User: How can a minibinder grip a site where greasy side chains lie beside charged residues and exposed backbone? The target is the ribonuclease VapC from an Omnitrophica bacterium.

Target sequence: MIVLDTHVLIWLALIPGNLSKTASARISEESLAISAIAFLEIGHLLRKGRLKISATLTEFVNSLIETYEIEVIPLTPEIVEISIALLPEVNADPADRIIAASAIYLNAPLVTKDKNLRKAKIVSTVW

Starting binder: MTAEEIARRALEAKRREHPDDDIKIAYQVDDDGELVGMVFLAFRPGGPAPVLETEDASDEEVANL

Backbone model:
């Protein structure tokens, strides 16, 4: 099992050429998971106009989950507790900390291009 | 041609190829507003769930729009 960050999920669907060879190989070999917080991040991208869809957010997200057989990781008190414990060492925005905490909770690597998360030794990363 | 116009024309072409499907689009733009990727969502009658058609527009397809 591997956890995808929000941008990796979007690139997988829309711009697979943005994925590194290592990330692409792991995605094809492993079961995939995303944090439910990724839905909030997708909504933010839509609001900013960087991502545009003619479907509803619900339709788009459900299409991703069905197509890639993605397990959705809920926001739980345990994951929130881990995310808080990452401070101050991982000084990322709350969504990025929740995604990293979900990967830690599952004992699974996080597929991310984010250099700050990749340098942090608290979470295992793939890129 | 704008990213929105490219996306609209691609969607219209995809709908002509699949007249019995409900076809929708997702696309991404860069900081300059240029189209960098797209995917179609197909909702088939009697199907269990929507699926993505993971298809990039070719340079030739974009040039012919």

Reply: It has to cover nonpolar surface while giving buried polar groups partners to replace water. Here the binder's first strand pairs with the target's backbone at R50, K52 and S54, and its sheet lies against helices bearing target L14 and F60. All structures and outcomes here are computed predictions, and none reflects a measured affinity.

User: Take K24->D + Q28->D + A49->K + L52->I. Binder K24 forms a salt bridge with target E59, Q28 touches I15, A49 touches E66, and L52 rests on S63, L64, T67 and Y68.

Reply: This variant ranks far lower than the start, with no reliable pose. Aspartates near acidic E59 and nonpolar I15 are plausible liabilities, but the edits cannot be separated.

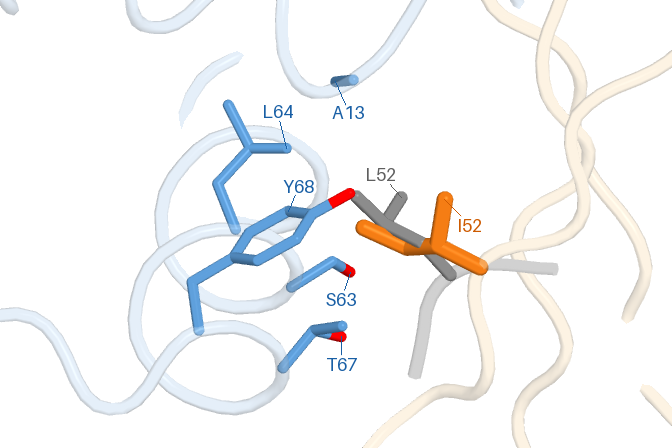
L52->I near target S63, L64, T67 and Y68, with the old side chain gray, the new one orange and target residues blue. Here and below, any dashes link polar atoms that lie close in one sampled model; only those that persist from model to model count as bonds in the text.

User: What about A26->K + D56->Y? Binder A26 sits against target I53 and F60, while D56 grazes L14 and P16.

Reply: The pair is computed to be strongly unfavorable, and its placement is uncertain. Lysine may bring a long, charged chain into a tight, oily spot.

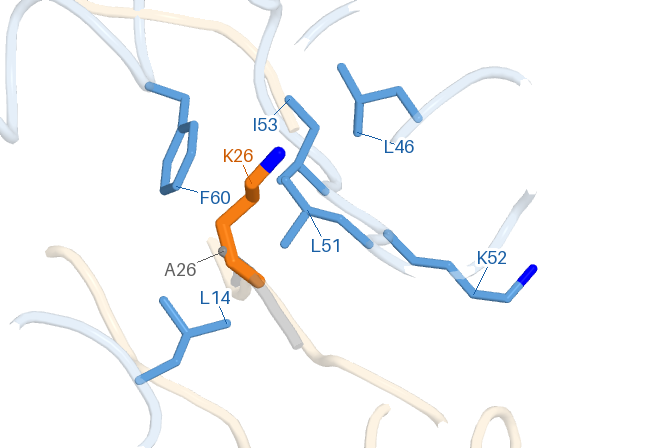
A26->K laid onto the earlier pose, near target L14, I53 and F60.

User: And V39->W + L41->M + F43->L + T54->S? Binder V39 touches target L14, L41 meets F60 and S63, F43 meets E59, and T54 skims Y68.

Reply: It ranks higher and becomes the best design so far. W39 spans target A13, L14, F60, S63, L64 and T67, M41 adds A55, and L43 stays on E59. Binder S54 and M38 hydrogen-bond to the backbone of target A13 and L14, respectively, though K24 loses its salt bridge and L52 its packing. The broad indole probably covers surface that valine cannot reach, but the credit is shared.

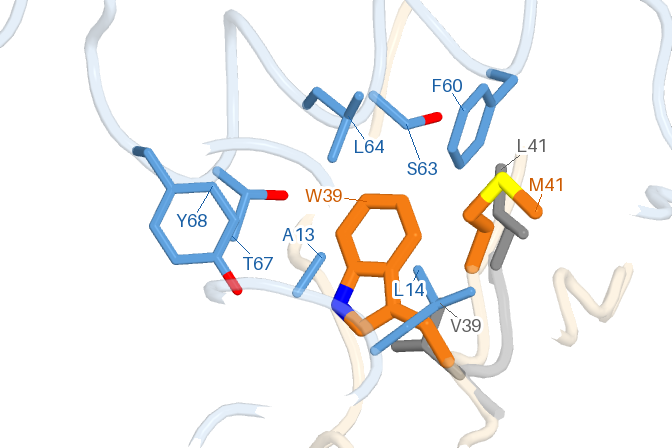
V39->W + L41->M among target A13, L14, F60, S63, L64 and T67.

User: From there, how does W39->S + S54->L fare? Binder W39 has that wide footprint, and S54 bonds to target A13.

Reply: The ranking is lower. S39 only brushes target A13 and L14, and L54 has no lasting contact. Lost packing, the missing hydrogen bond or both could be responsible.

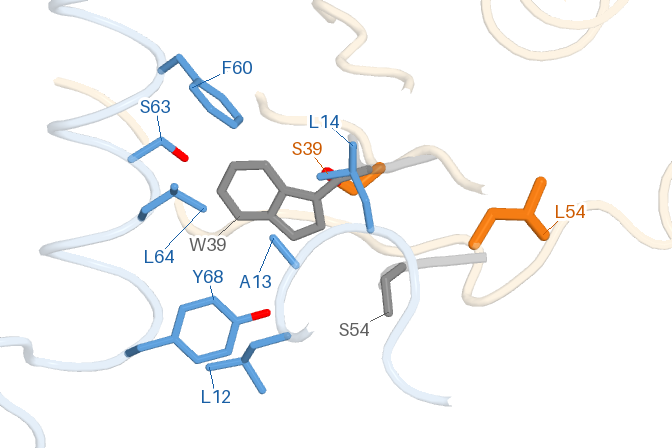
W39->S + S54->L near target A13, L14 and F60.

User: Consider Y27->W + V36->M + G37->V + M38->I. Binder Y27 pairs with target K52, V36 touches I15, G37 lies lightly against L14 and I15, and M38 bonds to L14's backbone.

Reply: That ranks much lower, without a trustworthy pose. A branched side chain replacing glycine might crowd the target, though any of the edits could contribute.

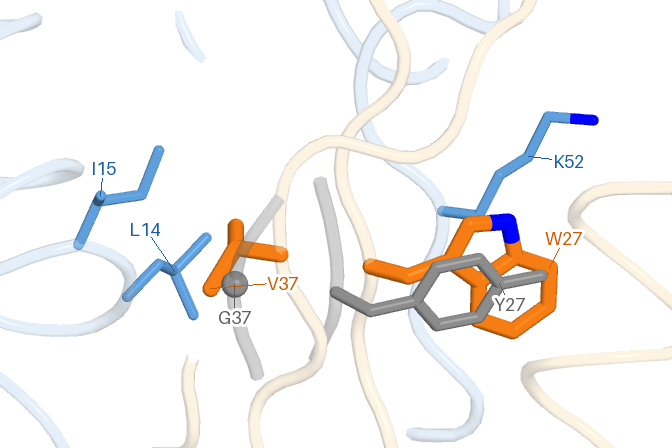
Y27->W + G37->V beside target L14, I15 and K52.

User: What happens with Q28->L + V36->E? Both binder residues touch target I15.

Reply: The change is computed to be favorable, so the best design so far now carries both edits. L28 nestles among target I10, L14, I15 and L51, while E36 keeps I15 and adds a salt bridge with R50. Leucine likely suits this oily cluster better than a polar amide, and glutamate complements arginine, but neither edit is isolated.

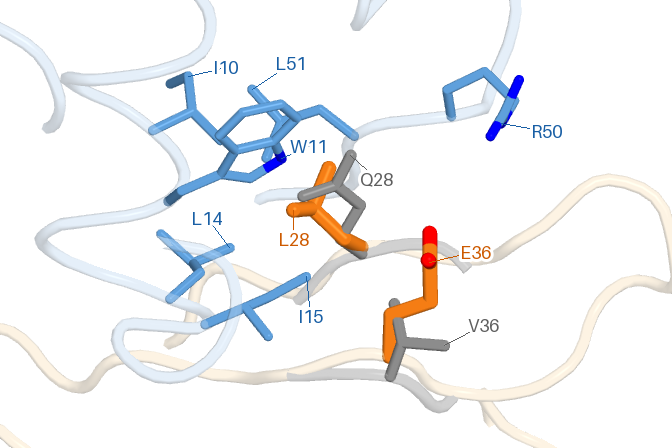
Q28->L + V36->E with target I10, L14, I15, R50 and L51.

User: How about D31->E + V62->I? Binder D31 forms a salt bridge with target R50, and V62 has no regular contact.

Reply: The ranking is essentially unchanged, so neither is kept. E31 hardly reaches R50, and I62 stays out of the interface. That bridge seems dispensable, perhaps because binder E36 also pairs with R50.

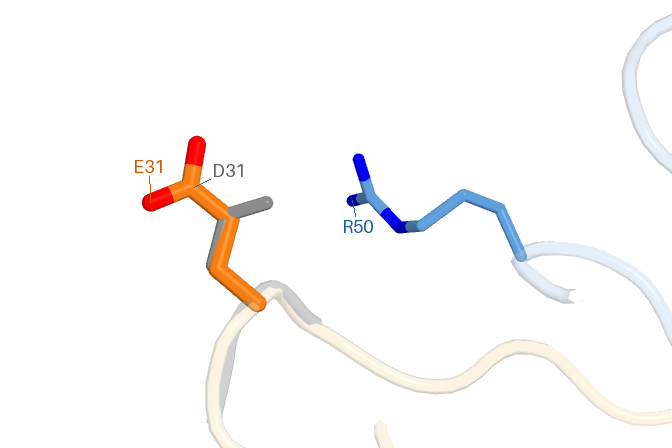
D31->E beside target R50.

User: Try A26->Q + Y27->R + L28->A + E36->D. Binder A26 meets target I53 and F60, Y27 lies on K52, L28 fills the oily cluster, and E36 engages I15 and R50.

Reply: This is computed to be highly unfavorable, and no dependable pose emerges. Shrinking L28 probably gives up packing, while arginine would put a positive charge beside target K52.

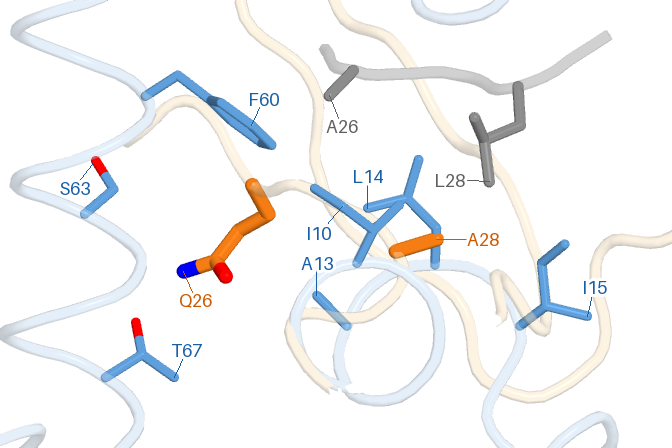
L28->A + A26->Q laid onto the earlier pose, near target I10, L14, I15 and F60.

User: And K24->N + A26->G + V29->P + E36->R? Binder K24 touches target S54 and A55, A26 touches I53 and F60, V29 bonds to R50's backbone, and E36 pairs with R50's charge.

Reply: It ranks far lower. N24 gains a hydrogen bond to target S54, but G26 scarcely touches anything, and P29 loses the backbone pairing. Both salt bridges to R50 disappear. Proline has no amide hydrogen to donate and R36 may repel R50, so several causes are plausible.

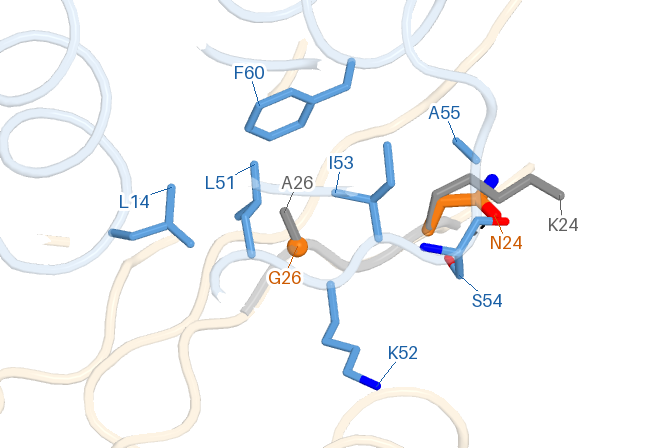
A26->G + K24->N near target I53, S54, A55 and F60.

User: What of I25->Y + Y27->W + M38->F + M41->N? Binder I25, Y27 and M38 bond to the backbone of target S54, K52 and L14, respectively, and M41 rests on F60 and S63.

Reply: The ranking falls much lower, with the pose unresolved. Bulkier rings might disturb the backbone pairing, and asparagine is probably a poor partner for F60.

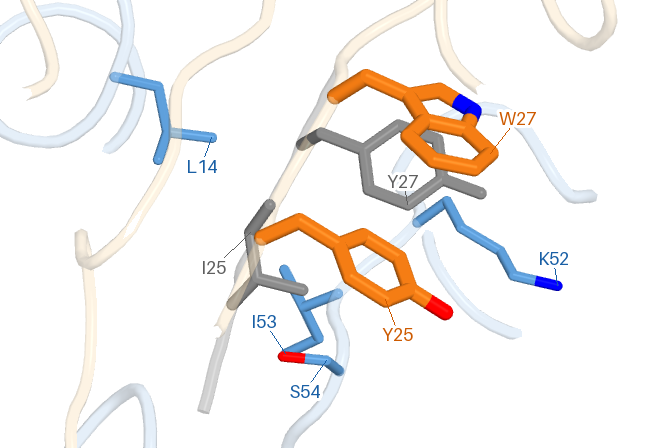
I25->Y + Y27->W along target K52, I53 and S54.

User: Suppose W39->L + A49->I. Binder W39 stretches from target A13 to T67, while A49 now has no stable contact.

Reply: The result is computed to be unfavorable. L39 retains only target L14, and I49 just grazes E66. Leucine is hydrophobic but apparently too small to bridge the two helices.

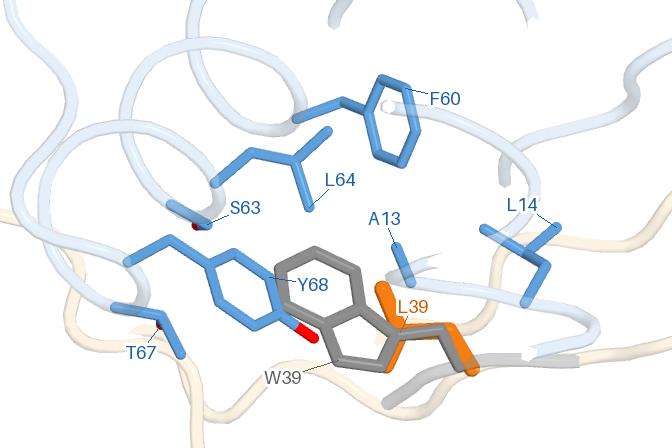
W39->L facing target A13, L14, F60, L64 and T67.

User: How does Y27->D + V29->L + W39->H + L43->K do? Binder Y27 and V29 pair with target K52 and R50, W39 spans the helices, and L43 touches E59.

Reply: It ranks far lower and yields no credible pose. The new charges look complementary to target K52 and E59, but may not offset lost packing, including the swap of tryptophan for smaller, more polar histidine.

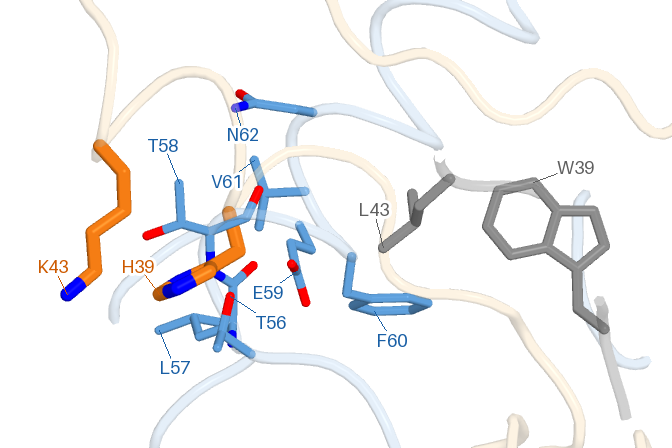
W39->H + L43->K laid onto the earlier pose, near target E59 and F60.

User: Take K24->W + A26->F + M41->L + L43->Q. Binder K24 touches target S54 and A55, A26 and M41 share F60, and L43 meets E59.

Reply: These edits are computed to be strongly unfavorable, leaving the docking uncertain. Phenylalanine may not fit where alanine does, although this variant cannot single it out.

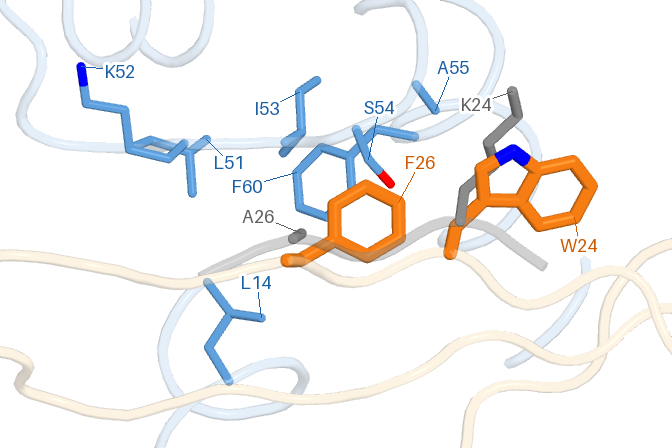
A26->F + K24->W near target I53, S54, A55 and F60.

User: What about D31->E + G37->A? Binder D31 pairs with target R50, and G37 skims L14 and I15.

Reply: This variant ranks much lower. E31 loses R50, A37 presses on target L14 and I15, and binder M38 loses its backbone bond to L14. Since D31->E made little difference earlier, the added methyl is the likelier cause, perhaps wedging the backbones apart.

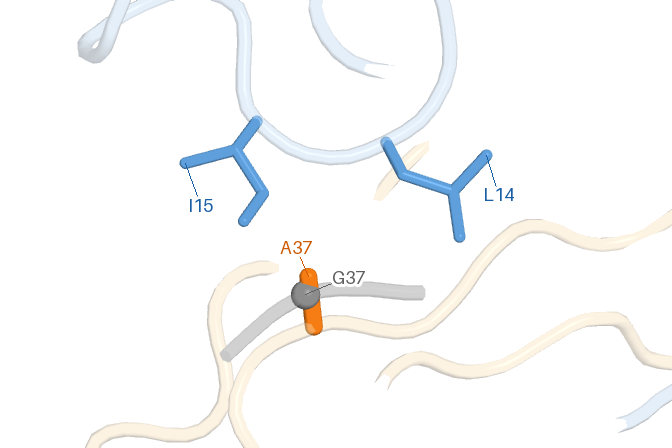
G37->A against target L14 and I15.

User: And D21->A + A49->I? Neither binder residue has a persistent target contact.

Reply: It ranks about level and is not adopted. A21 stays clear, I49 brushes target E66 and T67, and binder E36 loses its salt bridge. With A49->I seemingly harmless, W39->L better explains the earlier drop.

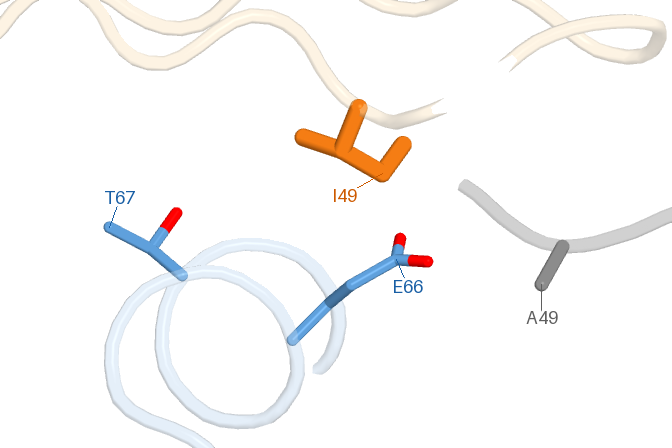
A49->I near target E66 and T67, with the old binder laid onto the new pose.

User: Consider I25->F + Y27->K + D31->P + L52->F. Binder I25 and Y27 pair with target S54 and K52, D31 bridges to R50, and L52 makes no regular contact.

Reply: The combination is computed to be very unfavorable. The backbone bonds at 25 and 27 survive, but K27 no longer lies against target K52, P31 touches R50 without a salt bridge, and binder E36 leaves I15. Repulsion between the lysines may contribute, though the contacts do not settle the cause.

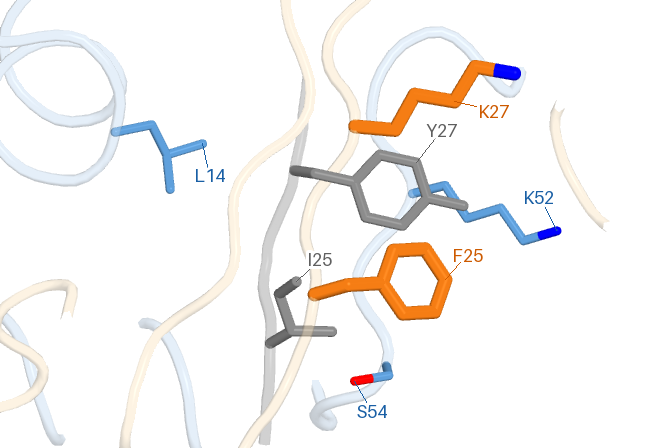
I25->F + Y27->K beside target K52 and S54.

User: Which design comes out best, and what does this target want?

Reply: The best carries Q28->L + V36->E + V39->W + L41->M + F43->L + T54->S. It ranks higher than the start, with a confidently predicted interface.

Final binder: MTAEEIARRALEAKRREHPDDDIKIAYLVDDDGELEGMWFMALRPGGPAPVLESEDASDEEVANL

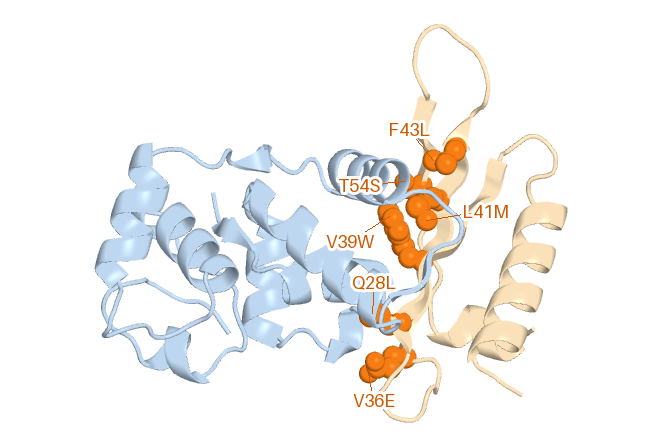
The whole final complex, with the target pale blue, the binder pale orange and side chains that differ from the start as orange spheres.

The predictions favor backbone pairing from binder I25, Y27 and V29 to target S54, K52 and R50, and from binder M38 to target L14. They favor hydrophobic side chains sized to their sites: tryptophan at binder 39 across the helices, leucine at 28 in the cluster around target I15, and alanine at 26 and methionine at 41 against F60. Binder 37 appears to need glycine. Acidic residues at binder 31 and 36 suit target R50, although either salt bridge alone seems expendable.

The predictions argue against shrinking binder 39 or adding bulk at 37. Replacing binder A26 or Y27, putting proline in the pairing strand, and placing positive charges near target R50 or K52 also look risky, though those edits only appear in combinations.